# Antibody mutations at the surface of a cystatin domain protein

The antibody covers a mixed surface on its target, a cystatin domain-containing protein from Burkholderiaceae. A helical stretch offers aromatic, aliphatic and amide side chains, while the adjoining loops are rich in serines and acidic residues.

Target sequence: MKRALFALALAAPGVCVAKLPAGLPCPSWPTNIAEVALKNAKIVDIADLDESKTQAQPIAIQQIGKDLYRQVYSITFHSKSGKTFHVITVNNASSEECSMSDVTVYQASKIPE

Starting antibody variable domains: VH: EVQLVQSGAEVKKPGESLKISCKGSGYTFLYHNIGWVRQMPGKGLEWMGDILPHLDYATYSEKFKVQVTISADKSISTAYLQWSSLKASDTAMYYCARINVILDSLGKYYLDYWGQGTLVTVSS VL: DIVMTQTPLSLSVTPGQPASISCRSSQSLVDSNGNNYLHWYLQKPGQSPQLLIYKASNRFSGVPDRFSGSGSGTDFTLKISRVEAEDVGVYYCSQGSTRLTTFGQGTKVEIK

Predicted starting complex, target first:
Amino acid sequence: MKRALFALALAAPGVCVAKLPAGLPCPSWPTNIAEVALKNAKIVDIADLDESKTQAQPIAIQQIGKDLYRQVYSITFHSKSGKTFHVITVNNASSEECSMSDVTVYQASKIPE
Amino acid sequence: EVQLVQSGAEVKKPGESLKISCKGSGYTFLYHNIGWVRQMPGKGLEWMGDILPHLDYATYSEKFKVQVTISADKSISTAYLQWSSLKASDTAMYYCARINVILDSLGKYYLDYWGQGTLVTVSS
Amino acid sequence: DIVMTQTPLSLSVTPGQPASISCRSSQSLVDSNGNNYLHWYLQKPGQSPQLLIYKASNRFSGVPDRFSGSGSGTDFTLKISRVEAEDVGVYYCSQGSTRLTTFGQGTKVEIK
Repeated sequence: MKRALFALALAAPGVCVAKLPAGLPCPSWPTNIAEVALKNAKIVDIADLDESKTQAQPIAIQQIGKDLYRQVYSITFHSKSGKTFHVITVNNASSEECSMSDVTVYQASKIPE
Repeated sequence: EVQLVQSGAEVKKPGESLKISCKGSGYTFLYHNIGWVRQMPGKGLEWMGDILPHLDYATYSEKFKVQVTISADKSISTAYLQWSSLKASDTAMYYCARINVILDSLGKYYLDYWGQGTLVTVSS
Repeated sequence: DIVMTQTPLSLSVTPGQPASISCRSSQSLVDSNGNNYLHWYLQKPGQSPQLLIYKASNRFSGVPDRFSGSGSGTDFTLKISRVEAEDVGVYYCSQGSTRLTTFGQGTKVEIK
């Protein structure tokens, strides 16, 4: 199988997703900002995160201009003690730079089933 | 063009304070960490720490966390490295460098542009 | 901290001959997407360090194609296909997989 469409924007069934420029969506800037925001807000201690377990899942990406995209990530951070911290991020990126805007960080929690 | 311009060479005595600077231009200063690297005479490169100016968040290597303060002034696109009390062993070249955040990767870093260096000489 | 170990620490090369520098990390630098957070820098005599290779194998802008990087995980190699006089200096590998970057000891390359 070829790697076409592995840069996934979530779409309704039967909708063909547009090809994104290489490197998009990009998790690097929103992940960096979210991690520091949690540490600055005293939600997690600096030494307590296991960065190797951090997961960033793209939820949505929208072209908003020429080579400018708004991306939404769901990011899960893991403490070394086994706690998880979940955030939703919104930021802008281009094919050349992940850090085209500030990052809006929302702390998220599961709604109980 | 991305440029990092550092303040000039310093000659100081033990016990004096010092604050050296690194001014970034040609990019959005807020959205890139600035790292500091020490090179003692005839020695290799040592990571000191970095600052994320957007959130005023500094990280230090263990060796340097009580030795220096890393700060930034966003309004003039400038990062700082500061000693409250210099020692002769602080004699070294100090580089600032811009951290690039890798596009298709999770929060990972390399140093794409470097300042010209600031030589600090501490002697009695 | 992630320890970076370079070999050799010094290398004397006849002009026009190839050179090879190894870098080993104490922890894996590859992520689940196959990205390797290993970077190479050159410090020419009297100059600031400059980026040569990022993400193990990508040449930075303006770097001649005689420089190439390879490797994955914990073992990495920088190669110079034909050493030129301007290639003398100290080569450093570094890891960027965490905010606490660490450097190798450096490999001094000189012309014999």

All structures and changes in binding here are computed, not measured. Numbering runs sequentially along each chain. Each design adds a mutation to the reference, which is the best design so far and initially the starting antibody.

## Heavy-chain Val101Phe

What happens when a small branched residue in CDR-H3 becomes aromatic?

Val101Phe is predicted to be advantageous and enters the reference. Valine rests against target Ser28, whereas phenylalanine reaches target Trp29 and Asn32. Heavy-chain Leu103 also gains contact with target Gly23. The broad ring probably covers this part of the helix more fully than valine can.

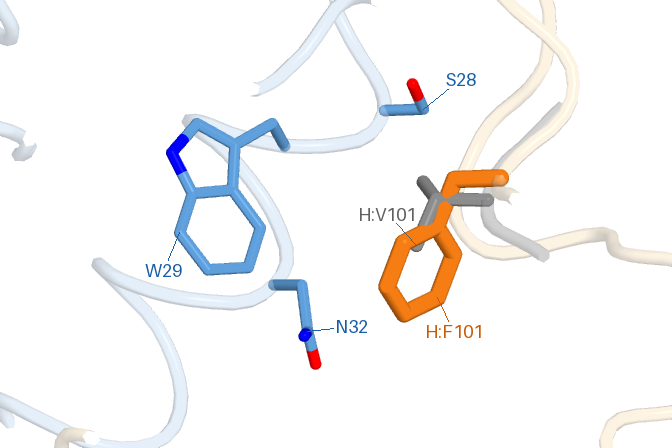
Heavy-chain Val101Phe, with the old side chain in gray, the new one in orange, and target Ser28, Trp29 and Asn32 in blue. In every panel, a dashed line is a polar contact in that particular model; some don't hold up in repeat predictions, and the text doesn't count them.

## Heavy-chain Tyr57Arg

How does arginine compare with tyrosine in CDR-H2?

Tyr57Arg comes out far behind in the prediction, so tyrosine stays. Its ring lies against target Val36, Lys39 and Ile46. The arginine design cannot be placed reliably on the target, leaving its contacts unknown. A positive charge would plausibly be unwelcome beside a lysine and nonpolar side chains.

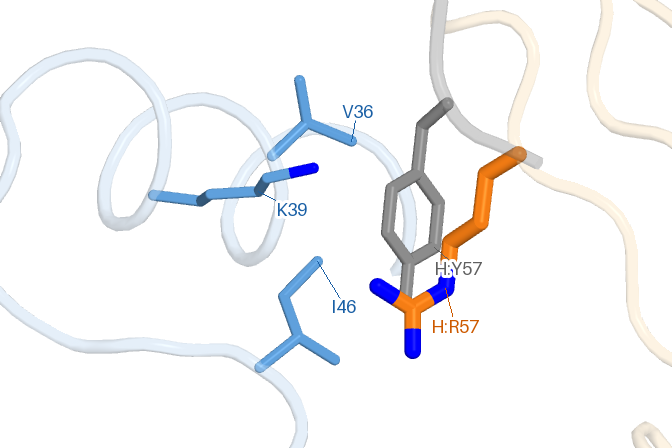
Heavy-chain Tyr57Arg with target Val36, Lys39 and Ile46.

## Heavy-chain His54Glu

What follows from placing an acid at this CDR-H2 position?

His54Glu comes out ahead in the prediction and is carried forward. Histidine touches and hydrogen-bonds to target Asp102. Glutamate gives that up and brings a negative charge near the same acid, while heavy-chain Leu103 loses contact with target Cys98. These changes look unfavorable and do not explain the gain.

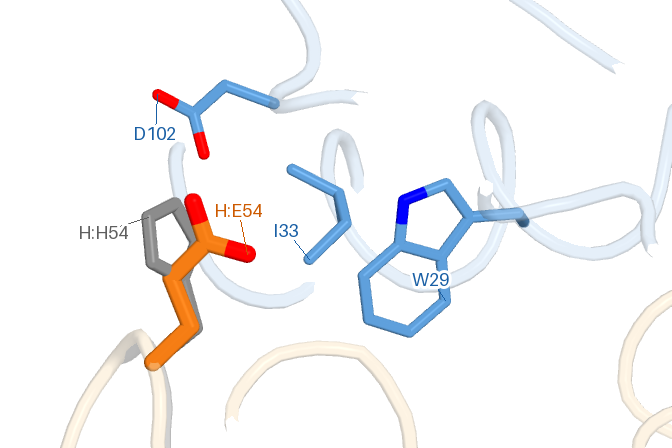
Heavy-chain His54Glu with target Trp29, Ile33 and Asp102.

## Heavy-chain Tyr31His

How does a smaller ring fare in CDR-H1?

Tyr31His is predicted to be tolerated, and the reference is unchanged. Tyrosine spans target Trp29 and the loop from Ser99 to Asp102, hydrogen-bonding to Ser99 and Asp102. Histidine touches just Ser99 and Ser101. It keeps the bond from its own backbone to Ser99 and adds one to that serine's backbone, which may offset the shorter reach.

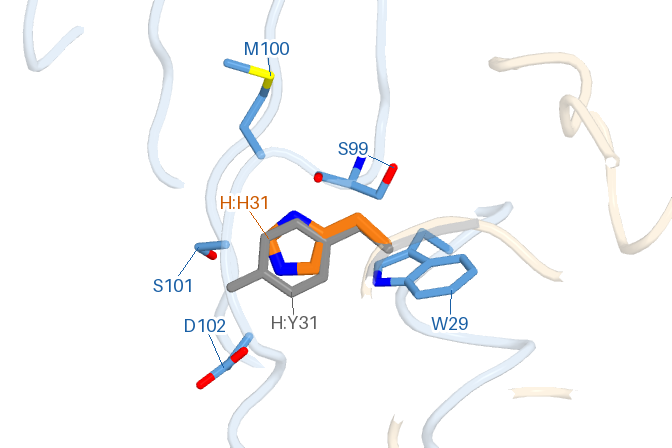
Heavy-chain Tyr31His with target Trp29 and Ser99 through Asp102.

## Heavy-chain Tyr31Trp

What does a larger ring do in the same place?

With Tyr31Trp, the prediction comes out about level, and tyrosine is retained. Tryptophan preserves the packing against target Trp29, Ser99, Met100 and Ser101, along with hydrogen bonds to Ser99 and Asp102. It no longer leans on Asp102 or bonds to its backbone, but seems to do most of tyrosine's job.

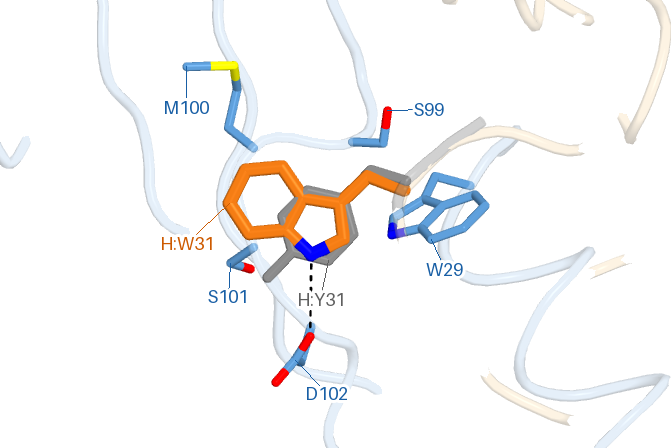
Heavy-chain Tyr31Trp with target Trp29 and Ser99 through Asp102.

## Heavy-chain Leu103Asn

What is the effect of swapping a CDR-H3 leucine for a polar residue of similar size?

Leu103Asn is predicted to be tolerated but is not adopted. Leucine sits against target Gly23, Cys26 and Glu96, and its backbone bonds to Ser28. Asparagine instead touches target Gly23, Cys26 and Cys98 and hydrogen-bonds to the backbones of Gly23 and Cys98. Heavy-chain Tyr31 loses contact with target Trp29. The accessible loop backbone apparently lets polar bonds make up for the losses.

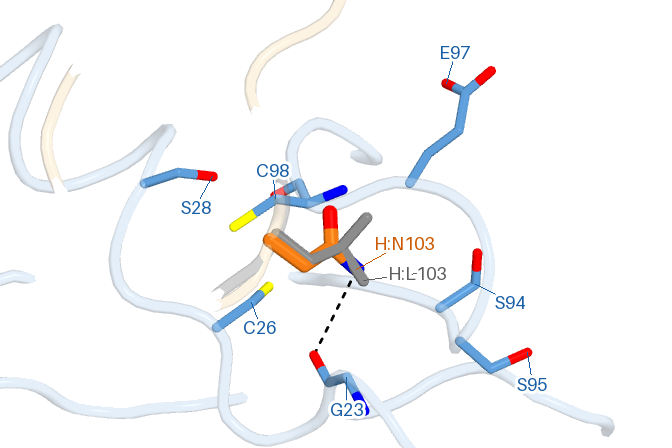
Heavy-chain Leu103Asn with target residues including Gly23, Cys26, Ser28 and Cys98.

## Heavy-chain Glu54Gln

What happens when this CDR-H2 acid becomes a neutral amide?

Glu54Gln comes out roughly even in the prediction, so glutamate remains. Glutamine replaces the like-charge encounter with target Asp102 by a hydrogen bond. Since histidine also makes such a bond, neither bonding to Asp102 nor negative charge appears to decide the ranking here.

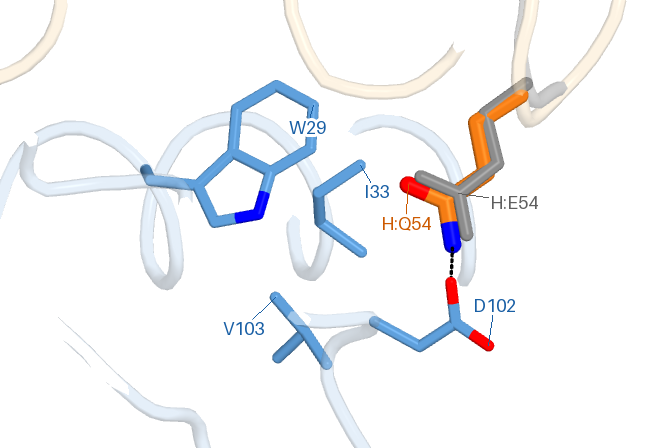
Heavy-chain Glu54Gln with target Trp29, Ile33, Asp102 and Val103.

## Heavy-chain Leu55Glu

How does an acid fare one position further along CDR-H2?

Leu55Glu is predicted to be damaging and is set aside. Leucine covers target Ile33 and Val36. Glutamate retains Val36 and the bond from its backbone to target Asn40, but loses Ile33, which heavy-chain Glu54 now touches. Heavy-chain Leu103 also loses its backbone bond to target Ser28. This nonpolar face of the helix probably offers a carboxylate little in return for shedding water.

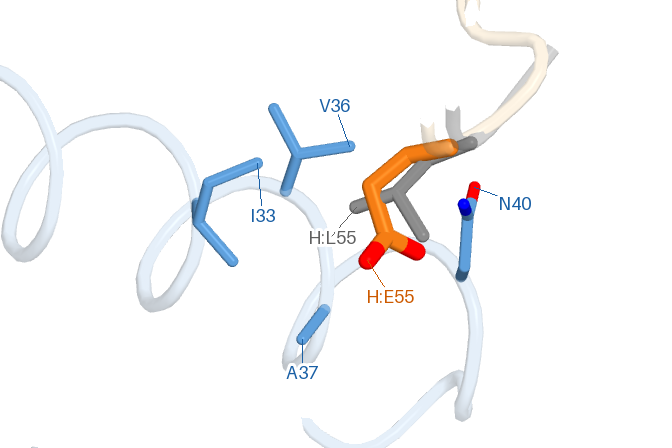
Heavy-chain Leu55Glu with target Ile33, Val36, Ala37 and Asn40.

## Heavy-chain Tyr31Asn

What if a short amide replaces the CDR-H1 tyrosine?

Tyr31Asn comes out behind in the prediction, and the reference keeps tyrosine. Asparagine hydrogen-bonds to and touches target Ser99, but tyrosine's contacts with Trp29, Met100, Ser101 and Asp102 disappear. Histidine makes the same bonds as asparagine yet also reaches Ser101, which suggests that a ring's coverage of the loop matters.

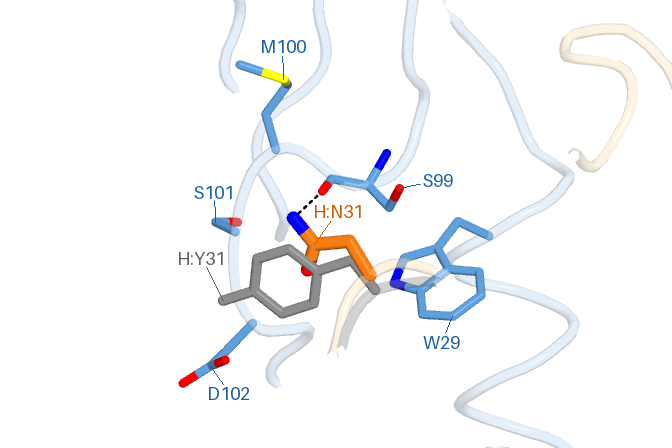
Heavy-chain Tyr31Asn with target Trp29 and Ser99 through Asp102.

## Heavy-chain Leu52Ile

How does leucine compare with its isomer in CDR-H2?

Leu52Ile is predicted to be severely damaging, so leucine stays. It nestles against target Trp29, Ile33 and Val36, whereas the isoleucine design yields no dependable bound arrangement to inspect. With size and hydrophobicity nearly equal, shape is the likely cause: branching next to the backbone may disturb the fit or the antibody loop itself.

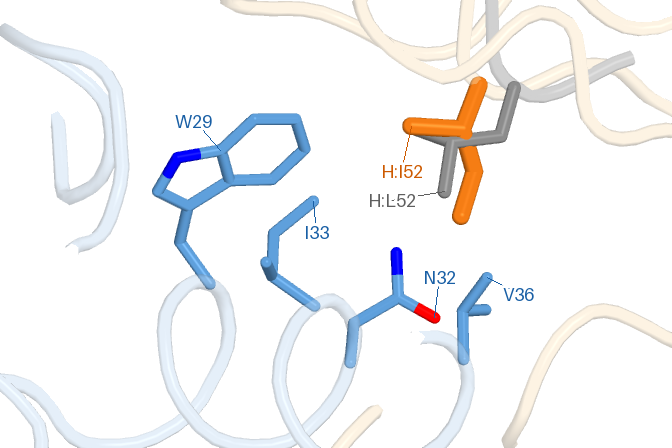
Heavy-chain Leu52Ile with target Trp29, Asn32, Ile33 and Val36.

## Heavy-chain Asn100Lys

What does a long, positive side chain do near the start of CDR-H3?

Asn100Lys is predicted to be advantageous, and this design becomes the reference. Asparagine has no lasting contact with the target. Lysine forms a salt bridge with target Glu97 and a hydrogen bond to the backbone of Glu96, so its reach and charge seem well matched to this acidic loop. Elsewhere, heavy-chain Leu103 gains a backbone-to-backbone bond with target Ser28, while heavy-chain Tyr31 loses contact with target Trp29.

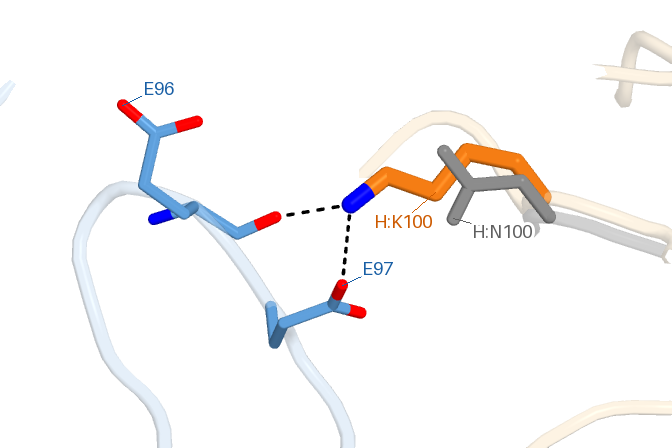
Heavy-chain Asn100Lys with target Glu96 and Glu97.

## Heavy-chain Leu30Thr

What comes of making a CDR-H1 leucine smaller and more polar?

Leu30Thr comes out ahead in the prediction and joins the reference. Either residue merely grazes target Trp29, so direct contact does not account for the difference. However, heavy-chain Asn33 gains a hydrogen bond to target Asn32, and heavy-chain Glu54 settles against target Ile33. Threonine may act indirectly by adjusting how the antibody loops sit.

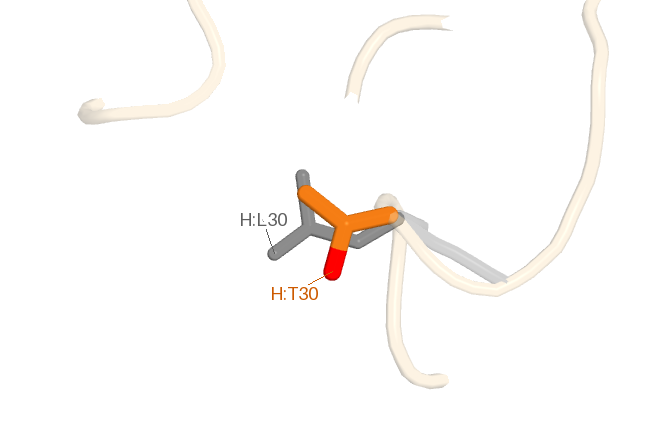
Heavy-chain Leu30Thr, with no target residue near enough to be drawn.

## Heavy-chain Asn33Ala

What happens when a CDR-H1 asparagine is trimmed to alanine?

Asn33Ala comes out far behind in the prediction and is dropped. Alanine cannot make the side-chain hydrogen bond to target Asn32 and finds no stable contact instead. Heavy-chain Tyr31 and His32 also lose hydrogen bonds to target Asp102 and Glu97, respectively, and heavy-chain Leu52 parts from target Ile33. The asparagine probably helps hold its neighbors in position.

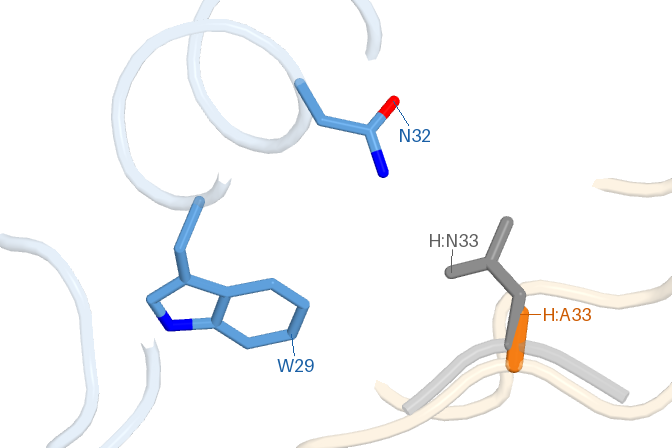
Heavy-chain Asn33Ala with target Trp29 and Asn32.

## Heavy-chain Ile102Val

What is the effect of shortening a CDR-H3 isoleucine by one carbon?

Ile102Val is predicted to be tolerated, leaving the reference as it is. Isoleucine's backbone hydrogen-bonds to target Ser28, while valine only brushes that serine. Neither this bond nor the extra carbon seems essential, perhaps because neighboring CDR-H3 residues also hold Ser28.

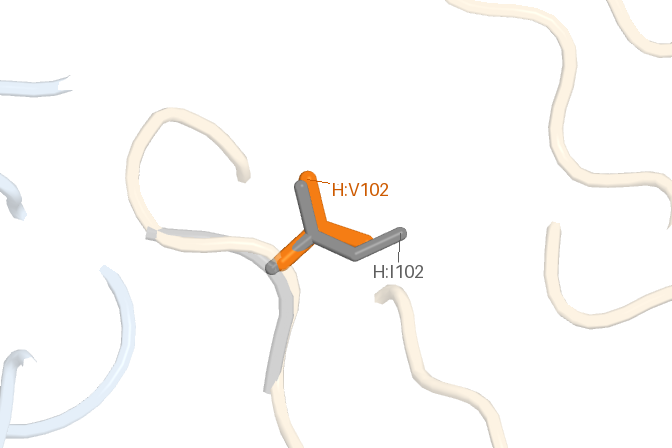
Heavy-chain Ile102Val, with no target residue close enough to appear.

## Heavy-chain Leu30Thr + His54Glu + Asn100Lys + Val101Phe

The best design combines these mutations and comes out far ahead of the starting antibody in the prediction, with a confidently modelled interface.

Final sequences: VH: EVQLVQSGAEVKKPGESLKISCKGSGYTFTYHNIGWVRQMPGKGLEWMGDILPELDYATYSEKFKVQVTISADKSISTAYLQWSSLKASDTAMYYCARIKFILDSLGKYYLDYWGQGTLVTVSS VL: DIVMTQTPLSLSVTPGQPASISCRSSQSLVDSNGNNYLHWYLQKPGQSPQLLIYKASNRFSGVPDRFSGSGSGTDFTLKISRVEAEDVGVYYCSQGSTRLTTFGQGTKVEIK

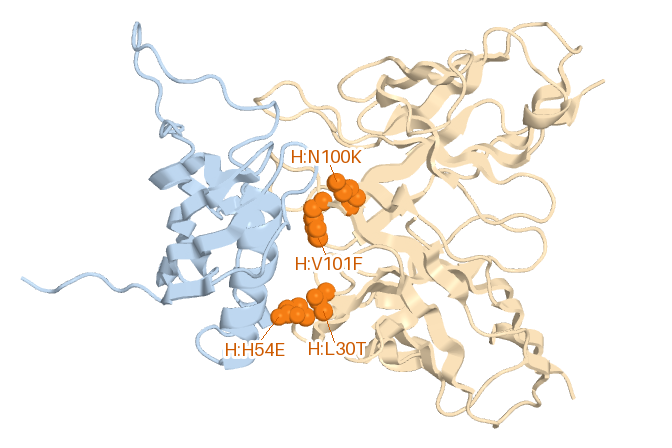
The whole final complex, with the target pale blue, the antibody pale orange, and the side chains of heavy-chain Leu30Thr + His54Glu + Asn100Lys + Val101Phe as orange spheres.

## What this target wants from a binder

The heavy chain carries nearly all of the modelled interface, with light-chain Thr98 adding contact at target Glu51.

Along the target helix from Trp29 to Asn40, the predictions favor well-fitted nonpolar side chains: leucines at heavy-chain positions 52 and 55, and aromatic rings at 57 and 101. They also favor heavy-chain Asn33 as a hydrogen-bond partner for target Asn32.

At the loops, they favor heavy-chain Lys100 opposite target Glu97, and a ring at heavy-chain position 31 over target Ser99 and Ser101, whether tyrosine, tryptophan or histidine. Threonine is preferred to leucine at heavy-chain position 30, perhaps indirectly. Other heavy-chain positions allow a choice: glutamate or glutamine at 54, isoleucine or valine at 102, and leucine or asparagine at 103.

The heavy-chain changes predicted to be most costly are arginine at 57, isoleucine at 52 and alanine at 33. The predictions also argue against an acid at 55, facing the nonpolar helix, and against a short amide in place of the ring at 31.